Minibinder design against a Thermus Roadblock/LAMTOR2 domain-containing protein

The binder covers a mostly helical surface of the target, a Roadblock/LAMTOR2 domain-containing protein from Thermus. This patch is largely nonpolar, with several threonines and a few charged side chains.

Target sequence: MVGAEAIEALGREILEALKRRTGAEGEGYVLWGLTPAELITSLTGLAKEVPALVPRLPLYAERIRQGGFTLLVLLVGQEGEVYLVGTEAPLELLPRGVA

Starting design, a minibinder of 94 residues: LRINIADLMAVVGAMPSPSEVIEFVYAFLSLLYEEIRRNARSRRELREEAREVLEVIREFREYARRRRFSEEDRREFDRILREFERAFREMIRA

Here is the predicted structure of the unmutated complex.
């Protein structure tokens, strides 16, 4: 659907910008949800598969809460370093029923 | 709102310290509370989601029984869980 595809595309653009700014090589992840609660839930699932994220989850959960983030872009480097960008996805990009 | 309790508890169990668990749980439950309060489309949906979170709180209590916490950390964790439990039960009753 238009909303989800647009959000994914935005996330990939952010990921590419993040790679350029950091120079880091690693795995990129784009997570999003209709709400910040869905996002932290998705992040928890990812952390099970990417252990480097686990010690950082308290900080990330707090940032998601404070910022109202619904889009999260992560770059996990080869030595376990993590670069993160969070944002609230534009409402016109979200699947219907946001309110 | 779909919560994979097994994934959640596996991640919580891997956290290095009780204080990190406490910080994470506070942020996580706060997010769920605000989500349900702001976005539930009906009284029935609100109650169903709040009951789901009460199940998660039960899982956090089970975890607390198994994990060795300092006296201070246990008091703080119990306080947070009671506070959220009360808040979600109030949602169901209101």
């Amino acid at each position: 659907m238009v909303g989800a595809e647009a959000i994914e595309a935005l996330g990939r653009e952010i990921l590419e910008a993040l790679k350029r700014r950091t120079g880091a090589e690693g795995e990129g992840y784009v997570l999003w949800g209709l709400t910040p609660a869905e996002l932290i839930t998705s992040l928890t699932g990812l952390a099970k598969e990417v252990p480097a994220l686990v010690p950082r989850l308290p900080l990330y959960a707090e940032r998601i809460r404070q910022g109202g983030f619904t889009l999260l872009v992560l770059l996990v480097g080869q030595e376990g370093e993590v670069y993160l960008v969070g944002t609230e996805a534009p409402l016109e990009l979200l699947p219907r029923g946001v309110a | 709102l779909r919560i994979n309790i097994a994934d959640l508890m596996a991640v919580v169990g891997a956290m290095p310290s009780p204080s990190e668990v406490i910080e994470f749980v506070y942020a996580f439950l706060s997010l769920l509370y605000e989500e349900i309060r702001r976005n539930a489309r009906s009284r029935r949906e609100l109650r169903e989601e709040a009951r789901e979170v009460l199940e998660v709180i039960r899982e956090f209590r089970e975890y607390a029984r198994r994990r060795r916490f300092s006296e201070e950390d246990r008091r703080e964790f119990d306080r947070i869980l009671r506070e959220f439990e009360r808040a979600f039960r109030e949602m169901i009753r209101a």

In the starting design, the binder's first helix sets D7, L8 and V11 against the target stretch carrying T44, A47 and K48, and M15 in the following loop meets target L57. The second helix presents F24, A27, F28, L31 and E35 to a surface that includes target T35, I40, P58 and A61. All structures and binding effects described here are computed, and would need experiments to confirm them.

Each mutant is compared with the baseline, meaning the best design so far.

Mutant 1. Once F28Y is introduced, the design is predicted to bind neither more tightly nor more weakly. Binder F28, in the second helix, rests against target I40, and tyrosine keeps that contact while a few neighbouring contacts shift. The shared aromatic ring appears to do the work, with no net benefit from the hydroxyl. The starting design remains the baseline.

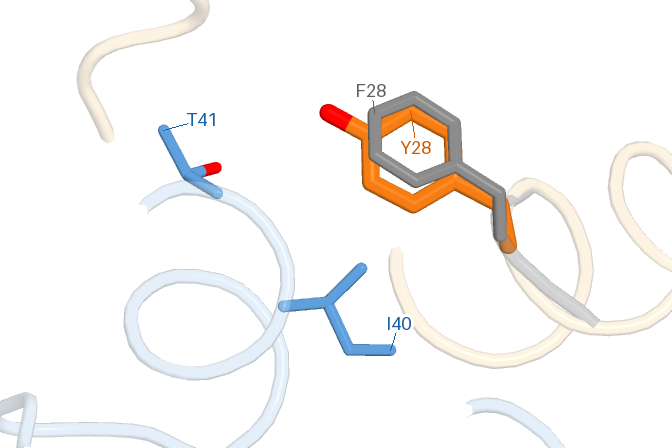
F28Y beside target I40 and T41, with the old side chain in gray, the new one in orange and target residues in blue. Each close-up shows one of several predicted models, with close polar atoms joined by dashes; only those that persist from model to model count as bonds in the text.

Mutant 2. Here E20A is examined, and predicted binding is enhanced by it. The glutamate, in the binder's second helix, only grazes target P55 and P58, and alanine grazes P58 alone. Binder P16 now settles against target P55, while binder L31 loses target I64. Removing a charge beside two nonpolar prolines may let the adjoining loop sit closer. E20A is carried forward into the baseline.

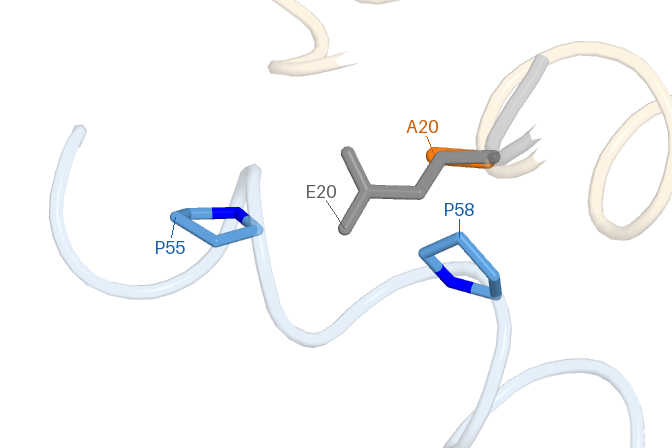
E20A with target P55 and P58.

Mutant 3. Variant M15G behaves as a severely compromised binder in the prediction. The binder's loop methionine lies against target L57, whereas the glycine mutant cannot be placed reliably on the target. Glycine removes the hydrophobic side chain and makes the backbone more flexible, and either change could account for the loss. M15 stays.

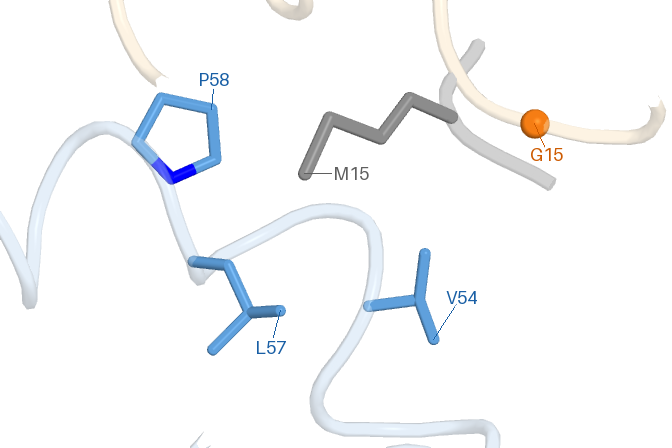
M15G laid onto the baseline's pose, with target V54, L57 and P58.

Mutant 4. The F24L variant is expected to bind less avidly than the baseline. From the second helix, binder F24 spans target I40, L57, P58 and A61, but leucine only brushes the last three. It is still hydrophobic, yet apparently too small to cover this patch, and new contacts from binder A10, V11 and L32 do not compensate. The substitution is dropped.

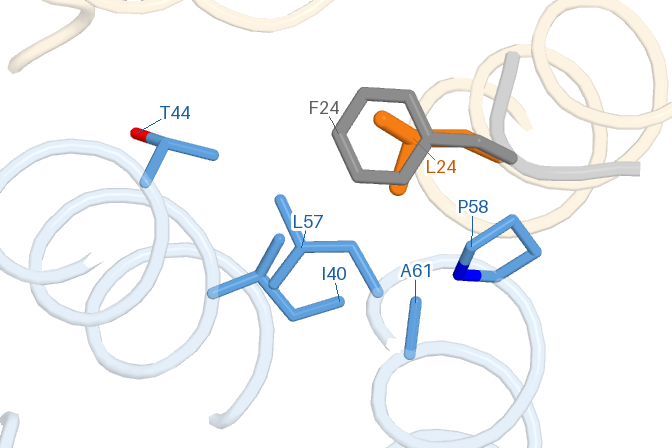
F24L among target I40, T44, L57, P58 and A61.

Mutant 5. For L8N, the computed verdict is a large loss. In the baseline, L8 of the binder's first helix makes only light contact with target T44, and the mutant has no dependable bound model. So slight a contact does not explain the result. Asparagine is polar and a poor helix former, so it may disturb the binder's own fold. L8 is retained.

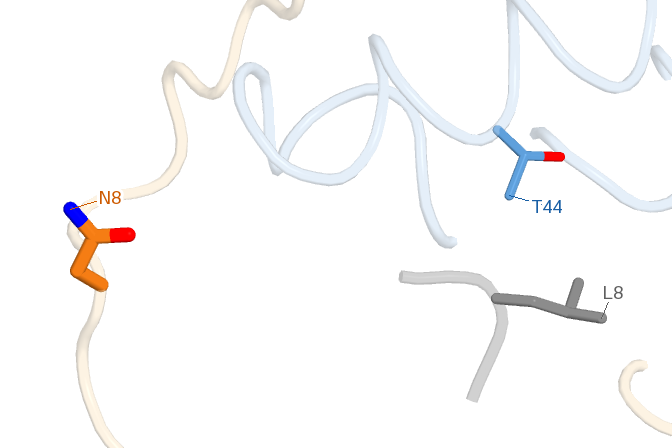
L8N superimposed on the baseline's pose, beside target T44.

Mutant 6. Once F24V is introduced, the design becomes a far weaker binder in the prediction. The ring that covers target I40, L57, P58 and A61 is gone, and the binder's placement becomes uncertain. Valine is shorter than leucine and less comfortable in a helix, which may be why it costs more. The baseline keeps F24.

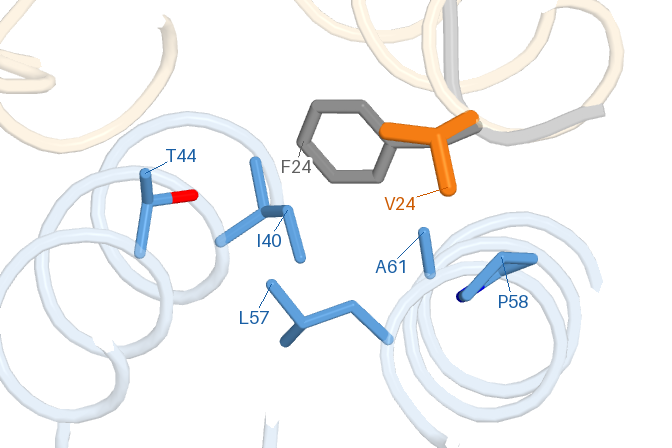
F24V laid onto the baseline's pose, with target I40, T44, L57, P58 and A61.

Mutant 7. Here M15W is examined, and predicted binding is greatly diminished by it. Methionine in the binder's loop contacts target L57, but with tryptophan no convincing bound arrangement emerges. Since glycine also fares badly, the site seems to need a nonpolar side chain of moderate size, perhaps one with methionine's flexibility. The baseline is unchanged.

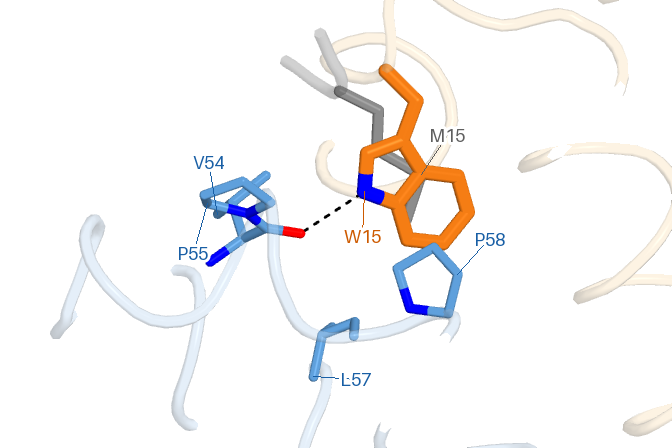
M15W with target V54, P55, L57 and P58.

Mutant 8. Variant A14N behaves in the model as a binder equivalent to the baseline. At the end of the binder's first helix, alanine and asparagine both just skim target V54, and no other contacts change. The position appears to have room for a small polar group, without offering it a partner. The substitution is not kept.

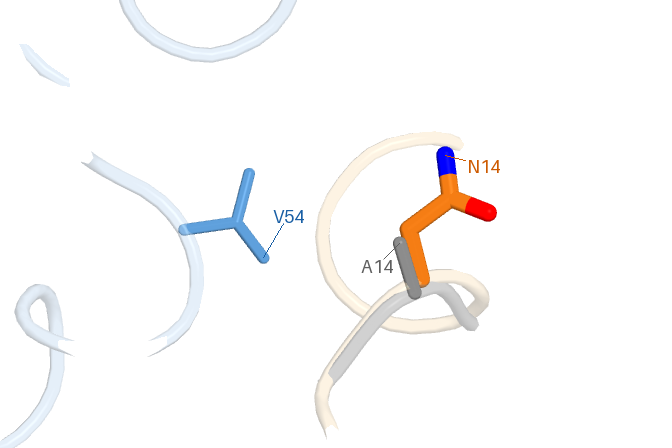
A14N next to target V54.

Mutant 9. The D7F variant is expected to bind far less avidly than the baseline. Binder D7, in the first helix, lies against target K48 and forms a salt bridge with it. Phenylalanine still touches the lysine but cannot pair with its charge, which suggests that the charge matters more here than contact alone. D7 stays.

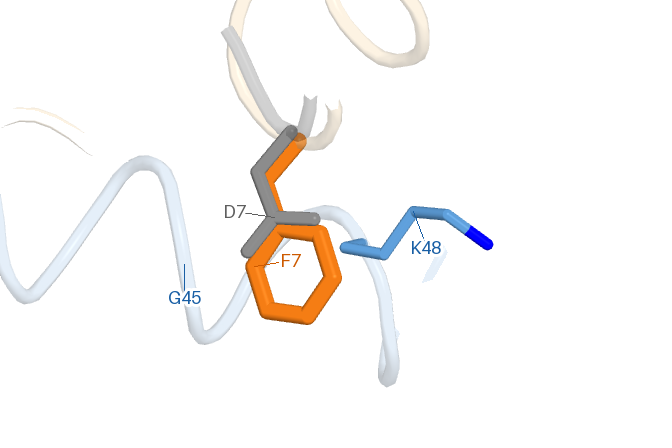
D7F with target G45 and K48.

Mutant 10. For L31K, the predicted verdict is a heavy loss. Binder L31, in the second helix, nestles among target P36, A37, I40 and R65, while the lysine mutant finds no well-defined position on the target. The likely cost is a positive charge placed in mostly nonpolar surroundings and near an arginine. The substitution is discarded.

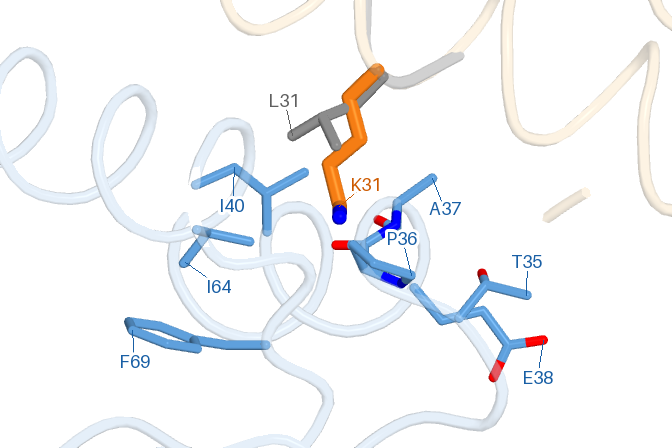
L31K superimposed on the baseline's pose, with target residues including P36, A37, I40 and I64.

Mutant 11. Once A14Y is introduced, the design is predicted to become a weaker binder. Despite its size, tyrosine makes only the same glancing contact with target V54 as alanine. Elsewhere, binder V11 gains target L57 and binder E35 gains a hydrogen bond to the backbone of target A37, so the contacts do not explain the decline. The baseline is unchanged.

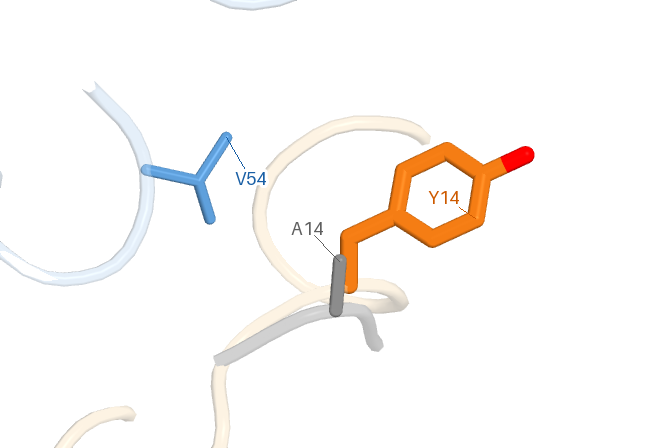
A14Y next to target V54.

Mutant 12. Here F24W is examined, and modelled binding is diminished by it. Tryptophan holds on to target L57 and P58 but gives up phenylalanine's packing with I40 and A61, and binder V11 loses target A47. Together with the leucine and valine mutants, this points to a patch that rewards a particular shape more than sheer bulk. F24 is retained.

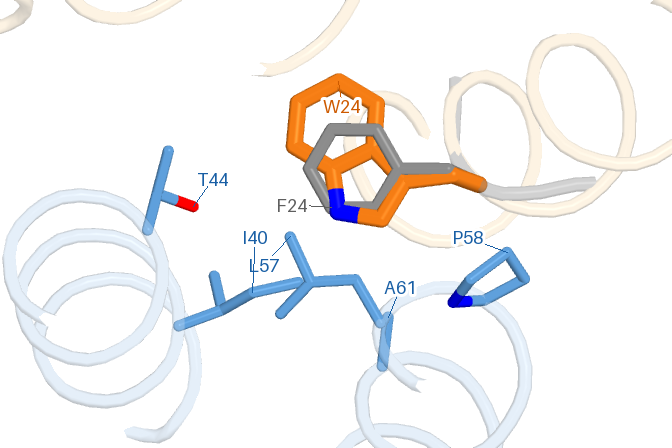
F24W among target I40, T44, L57, P58 and A61.

Mutant 13. Variant L31F behaves as a much poorer binder in the prediction. Leucine fits against target P36, A37, I40 and R65, but the phenylalanine mutant yields no trustworthy complex. Because this substitution stays nonpolar, charge cannot be the only hazard at this position, and the rigid ring probably does not fit the space. L31 stays.

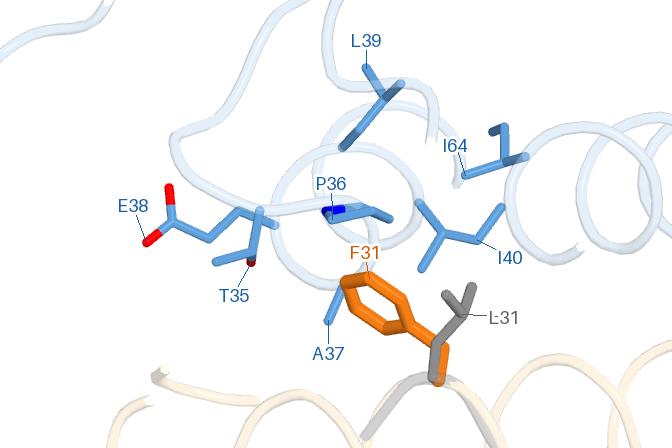
L31F laid onto the baseline's pose, with target residues including P36, A37, I40 and I64.

Mutant 14. The V11I variant is predicted to bind less avidly than the baseline. Binder V11, in the first helix, sits against target T44, A47 and K48. Isoleucine keeps the last two but loses T44, despite being larger. The extra carbon may force a less snug arrangement in an already filled space. The baseline keeps V11.

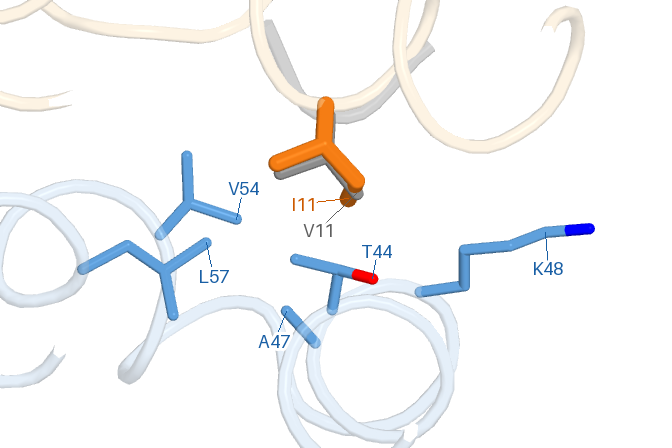
V11I with target T44, A47, K48, V54 and L57.

Mutant 15. For A14R, the computed verdict is a gain. Where alanine only skims target V54, arginine extends from the end of the first helix to lie against target P51. Neither asparagine nor tyrosine makes that contact, and no salt bridge appears, so length and flexibility may be what helps. A14R joins E20A in the baseline.

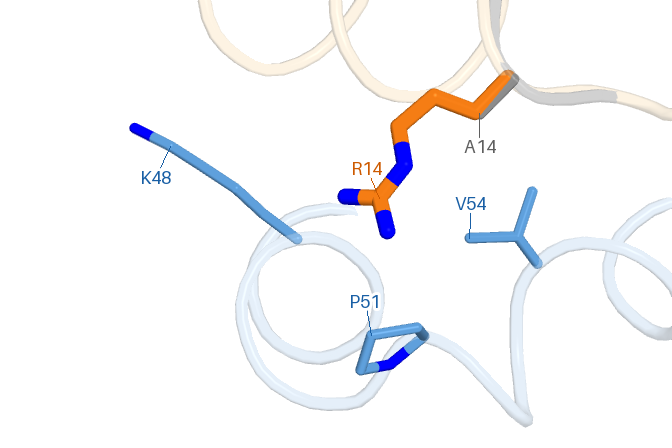
A14R with target K48, P51 and V54.

Mutant 16. Once E35D is introduced, the design is predicted to become a tighter binder. Binder E35, in the second helix, hydrogen-bonds to target T35 and contacts T35 and A37, but it also lies near the negative charge of target E38. The shorter aspartate keeps the bond and both contacts without that close approach, which plausibly eases repulsion. E35D is carried forward.

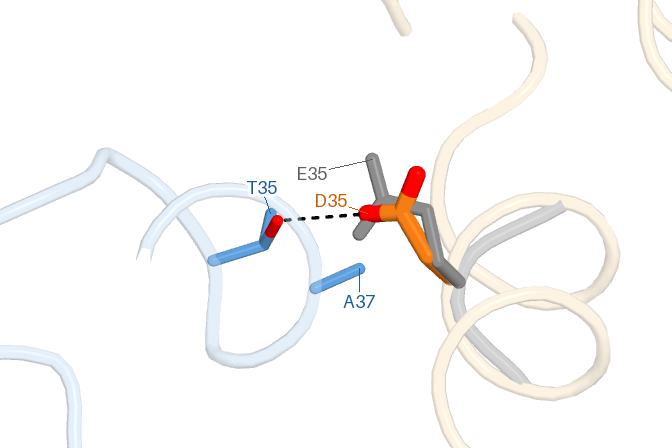
E35D with target T35 and A37.

The best design overall is E20A+A14R+E35D. It is predicted to bind far better than the starting design, and its interface is modelled with confidence.

Final sequence: LRINIADLMAVVGRMPSPSAVIEFVYAFLSLLYEDIRRNARSRRELREEAREVLEVIREFREYARRRRFSEEDRREFDRILREFERAFREMIRA

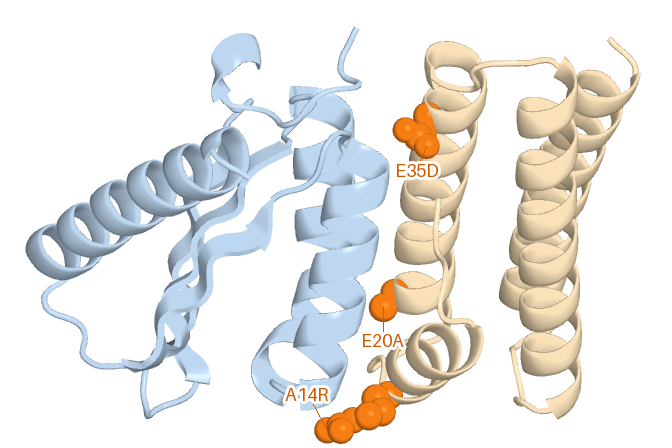
The whole final complex, with the target in pale blue, the binder in pale orange and the side chains changed by E20A+A14R+E35D as orange spheres.

Against this target, the predictions favor a closely fitted nonpolar core. Binder V11 supplies a small branched side chain at target T44, A47 and K48, and M15 a flexible one at target L57. Binder F24 lays a phenyl ring across target I40, L57, P58 and A61, and L31 fills the space by target P36, A37 and I40. Position 28 accepts either phenylalanine or tyrosine, while position 8 strongly prefers leucine to asparagine.

Around that core, the predictions favor an acid at binder position 7 to pair with target K48, arginine at 14 to reach target P51, alanine at 20 near target P58, and aspartate at 35 to bond with target T35 while staying clear of target E38. They argue against shrinking or enlarging binder residues 15 and 24, adding bulk at 11, placing tyrosine at 14, putting a positive charge or an aromatic ring at 31, and giving up the salt bridge at 7.